The target is a bacterial Mov34/MPN/PAD-1 family protein.

Target sequence: MIVVPIGASGQRLVFTSAVIEHFEKYQQLRWWQREAGGQLFARLALPEILIEEATGPRPTDWRTRNTYRPNRAAEQLEIANRFSRDLHFIGDWHTHPERVPAPSRTDIESMHEMVRKSAHHFNGFVLTIVGTDPLPRSLYVSVVSGSNMFPLSATKPIQ

Starting nanobody, numbered sequentially along the chain: QVQLVESGGGLVQAGDSLRLSCAASGRGFSDYAMGWFRQALGKEREFVAVISGDGGEAYYTDSVKGRFTISRDNAKNTVYLQMNSLKPEDTAVYYCARGQSANVISFLLGVNRLYWGQGTQVTVSS

All structures here are models, and computation, not experiment, decides whether a mutation strengthens, weakens or maintains binding.

What does A102S do in the binder's CDR3?

Prediction: Binding is about the same. Neither alanine nor serine makes steady contact with the target, so the added hydroxyl has no evident partner. Binder N112 loses its contact with target F150 at little apparent cost. The starting design remains the baseline.

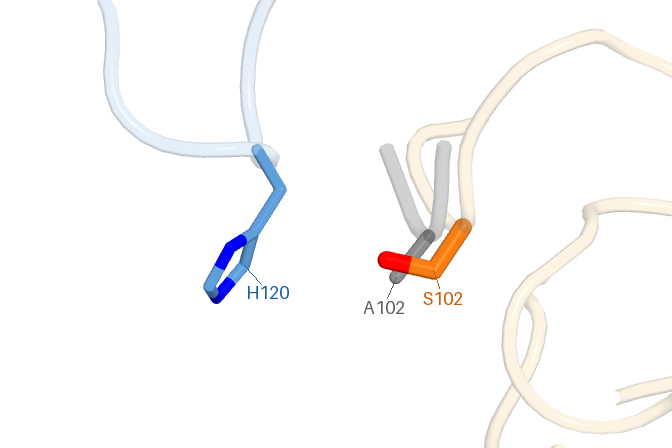
A102S near target H120, with the old side chain in gray, the new one in orange and target residues in blue. The close-ups each come from a single predicted structure, whose polar contacts are dashed; the text follows the consensus of the predictions, so the two can differ.

What happens with S106R, also in CDR3?

Prediction: The variant is expected to be a stronger binder. Serine touches target N123 and hydrogen-bonds to its backbone, whereas arginine lies against F125 in the same target loop. Its long, flexible side chain may fit that surface better. Binder N112 again loses contact with target F150. S106R enters the baseline.

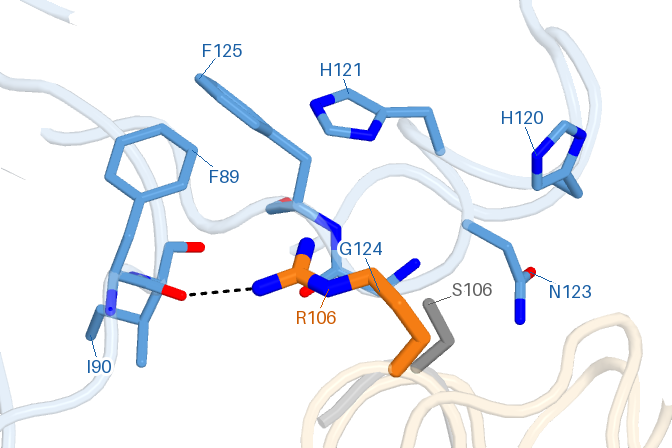
S106R with target N123, G124 and F125.

How do the CDR3 mutations R106W and R113H fare together?

Prediction: The pair is a predicted loss. In the baseline, R106 touches target F125 and R113 touches target S145. The variant cannot be placed reliably on the target, so its contacts are unknown. Rings may fit less well than flexible arginines, but the trial cannot separate the mutations, and neither is kept.

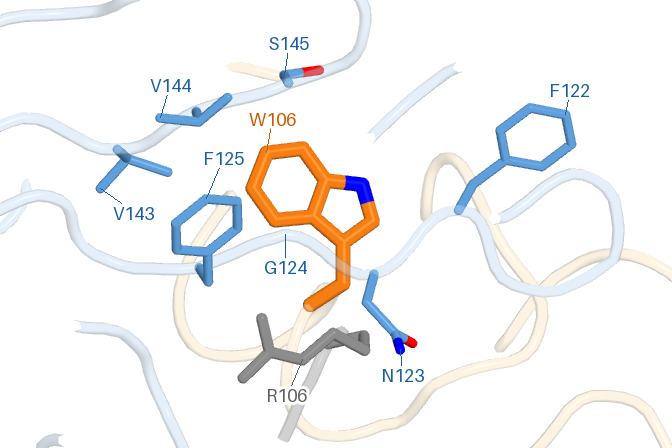
R106W with target N123, G124 and F125.

What about Y59L, in CDR2?

Prediction: A weaker binder is expected. Y59 rests against L44 and H88 on the target's strands and forms a hydrogen bond with H88. Leucine is hydrophobic but shorter, and it has no hydroxyl to make that bond, which may explain the loss. The model finds no dependable binding mode, and tyrosine stays.

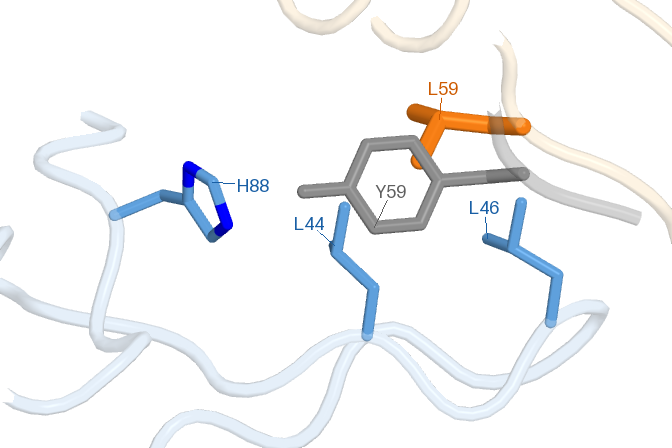
Y59L with target L44, L46 and H88.

What follows from L109F in CDR3?

Prediction: This is a large predicted loss. L109 sits against target I90 and V126, hydrophobic strand residues well suited to leucine. The variant's position on the target is uncertain. Phenylalanine is also hydrophobic, so its larger, flat shape is the likelier problem. Leucine is retained.

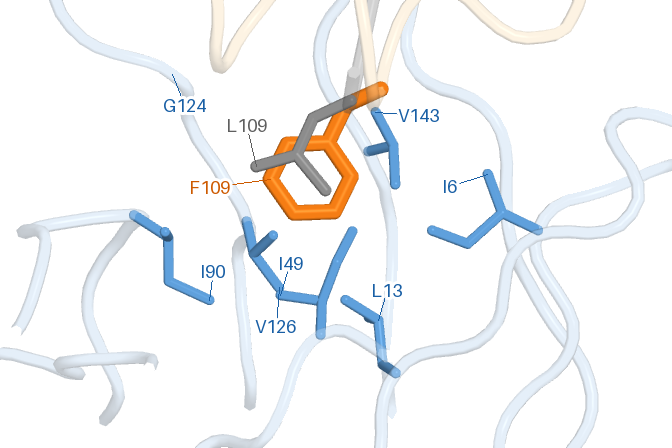
L109F with target I90, V126 and V143.

How does N112K, further along CDR3, compare with the baseline?

Prediction: It is expected to be a much weaker binder. N112 has no steady target contact in this baseline, and the lysine variant gives no trustworthy complex, so the contacts do not explain the result. The mutation is dropped.

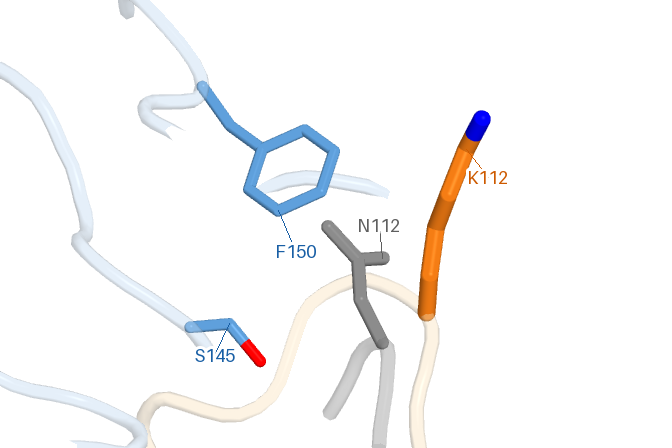
N112K with target S145 and F150.

What is the effect of R106V in CDR3?

Prediction: The predicted loss is large. Arginine reaches target F125, while the valine variant has no reliable placement. Small size alone seems an insufficient explanation, since the starting design binds in the model with serine here. Valine's branching near the backbone, or its lack of polar groups, may matter. R106 stays.

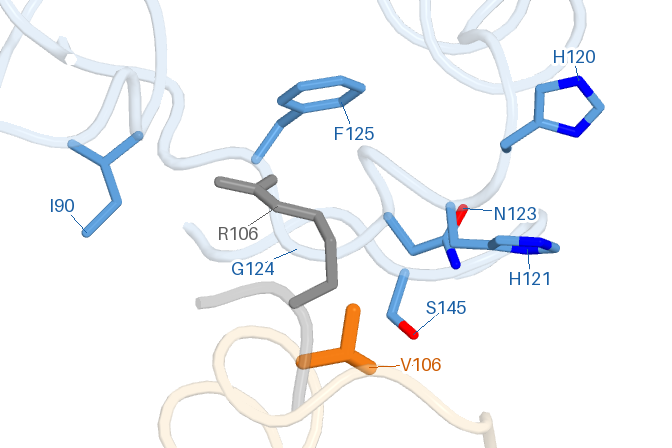
R106V with target N123, G124 and F125.

What do N103S and R113E do together in CDR3?

Prediction: They bring a predicted gain. Position 103 has no steady target contact before or after. At 113, arginine touches only target S145, whereas glutamate also meets F150 and hydrogen-bonds to N148, whose amide is a natural donor for a carboxylate. Binder Q100 gains contact with target N123, and R106 with N123 and G124.

The contacts point toward R113E, but N103S could help shape the loop, and neither is tested alone. Both join the baseline.

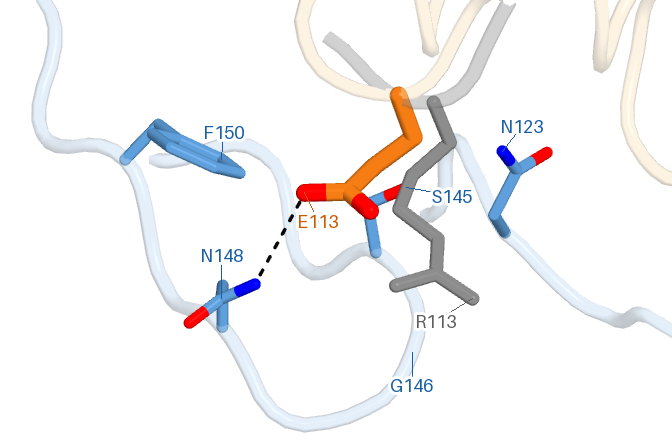
R113E with target S145, N148 and F150.

What happens when CDR3 carries R106F?

Prediction: A much weaker binder is expected. In this baseline, R106 hydrogen-bonds to the backbone of target F89 and G124 and touches I90, N123 and G124. Phenylalanine's side chain cannot donate such bonds, and the variant finds no convincing placement. With the serine, valine and tryptophan results, this suggests that a polar side chain suits the site. Arginine is kept.

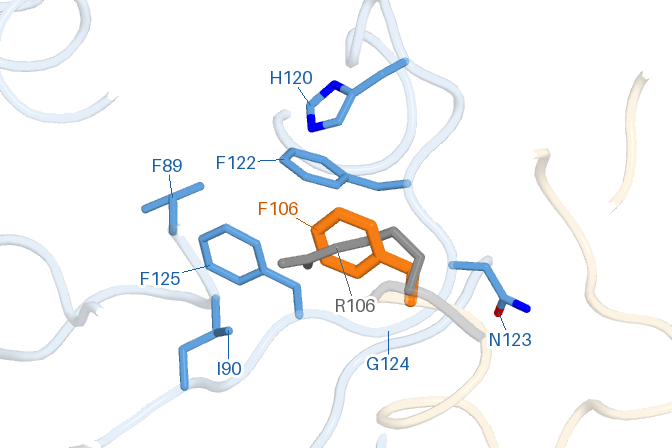
R106F with target F89, I90, N123 and G124.

How does the CDR3 pair L108M and L109P fare?

Prediction: The result is a large predicted loss. L108 nestles against target Q11, L44 and L46, and its backbone hydrogen-bonds to Q11. L109 meets target I90, G124 and V126. No reliable complex emerges for the variant. Methionine is more flexible than leucine, and proline restricts the backbone and removes its amide hydrogen. Either could disturb the loop, and both are discarded.

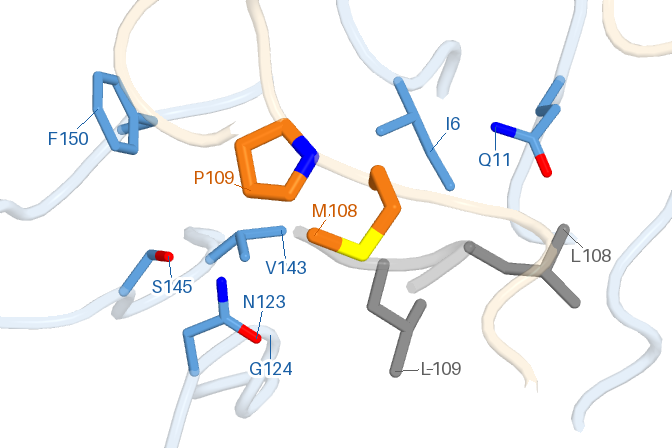
L108M and L109P, overlaid on the earlier design's pose, with target I6, Q11, G124 and V143.

What does I105F do in CDR3?

Prediction: The variant is expected to be a far weaker binder. I105 fits against the hydrophobic target residues L44 and I90. The phenylalanine variant cannot be positioned with confidence. As at binder position 109, an aromatic ring may be too bulky for a site that suits an aliphatic side chain. Isoleucine stays.

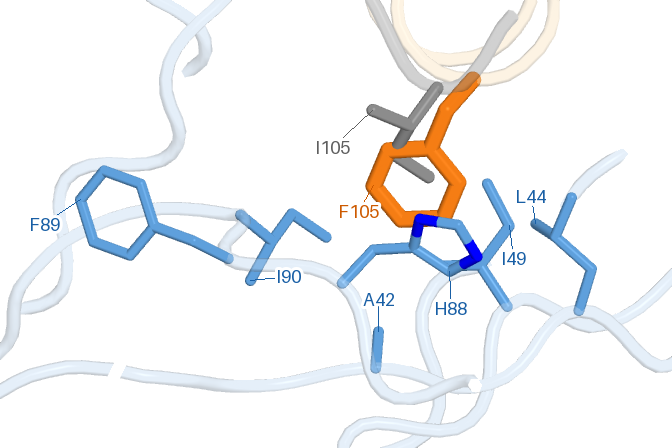
I105F with target L44, H88 and I90.

What comes of G110L in CDR3?

Prediction: A stronger binder is expected. Glycine only grazes target N123, G124 and S145. Leucine lies against V143, V144, S145 and F150, probably covering hydrophobic surface that glycine leaves unused.

Nearby, binder L109 gains contact with target V143, and E113 forms a hydrogen bond to S145. These gains appear to outweigh the loss of binder Q100's contact with target N123, I105's with I90, and R106's bond to the F89 backbone. G110L is added to the baseline.

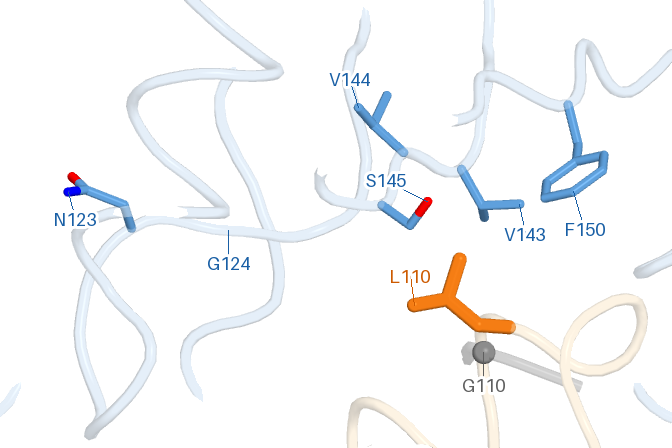
G110L with target V143, V144, S145 and F150.

What about L109T in CDR3?

Prediction: This gives a large predicted loss. L109 now rests on target V126 and V143. Threonine is shorter and would bring a hydroxyl to this nonpolar surface, and the model cannot settle on a complex. Since phenylalanine also fares poorly, the site seems to need both leucine's shape and its hydrophobicity. L109 is kept.

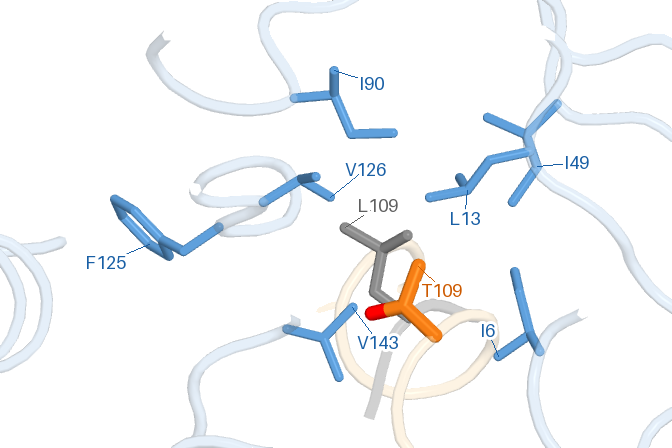
L109T with target V126 and V143.

What is the effect of G28A, in CDR1?

Prediction: Binding is essentially unchanged. Neither residue makes steady contact with the target, so the extra methyl group probably has little bearing on the interface. The baseline keeps glycine.

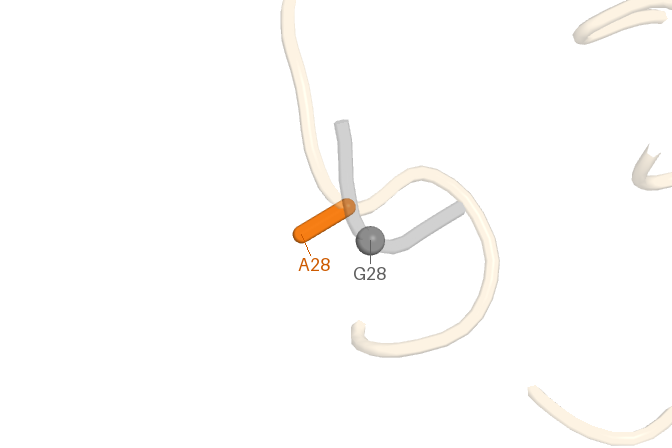
G28A, with no target residue close enough to be drawn.

How does I105Q in CDR3 compare?

Prediction: It is expected to be a much weaker binder. Isoleucine touches target L44 and H88. Glutamine instead meets I90 and N123 and hydrogen-bonds to the G124 backbone. Binder R106 gains a bond to target S145, and L109 a contact with I90. However, binder L108 loses target L44, L110 loses V144, and E113 loses its bond to N148.

The new hydrogen bonds apparently cannot make up for the disrupted hydrophobic fit around target L44. Isoleucine remains.

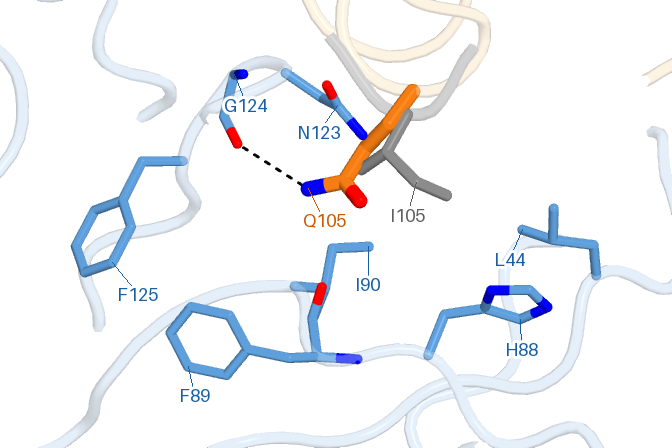
I105Q with target L44, H88, I90, N123 and G124.

What happens with L110H in CDR3?

Prediction: The mutation is a predicted loss. Like leucine, histidine touches target V143, V144 and S145. It adds contact with G124 and a hydrogen bond to the V144 backbone, but misses F150. Binder N112 and E113 also lose contact with target F150, and E113 loses its bond to N148, although R106 gains one to S145. Nonpolar contact around F150 seems worth more than the added bonds, and leucine stays.

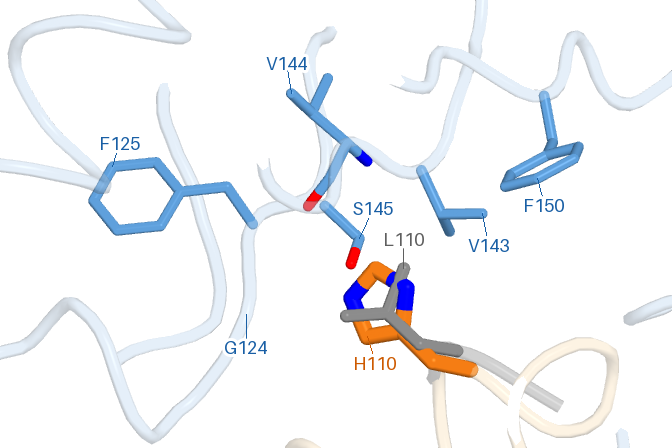
L110H with target V143, V144, S145 and F150.

Which design is best overall?

It carries N103S, S106R, G110L and R113E and is expected to be a much stronger binder than the starting design. Confidence in its modelled interface is moderate.

Final sequence: QVQLVESGGGLVQAGDSLRLSCAASGRGFSDYAMGWFRQALGKEREFVAVISGDGGEAYYTDSVKGRFTISRDNAKNTVYLQMNSLKPEDTAVYYCARGQSASVIRFLLLVNELYWGQGTQVTVSS

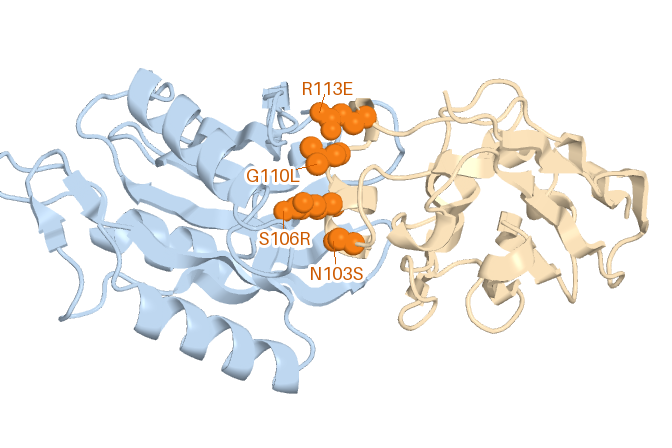
The final complex, with the target in pale blue, the binder in pale orange and the side chains that differ from the start as orange spheres.

What does this target want from a binder?

The predictions favor a CDR3 that lays medium-sized aliphatic side chains across the target's strands: I105 against target L44 and H88, L108 against L44 and L46, L109 against V126 and V143, and L110 against V143, V144 and F150. Beside them, binder V111 meets target I6 and S9, and N112 meets F150.

Outside CDR3, tyrosine is preferred to leucine at binder position 59, next to target L44. The framework contributes too, although no trial tests it: F47 touches target Q11 and L46, R45 hydrogen-bonds to the G10 backbone, and T61 and D62 to the L46 backbone.

Polar side chains are favored beside the hydrophobic core. Binder E113, introduced together with S103, hydrogen-bonds to target S145 and N148. Arginine is the best residue tried at 106, though its contacts shift between models and it is not among the final interface's steady contacts.

The predictions argue against phenylalanine at 105, 106 or 109, valine at 106, lysine at 112, and the pairs R106W with R113H and L108M with L109P. They also disfavor polar replacements at 105, 109 or 110, even ones that add a hydrogen bond.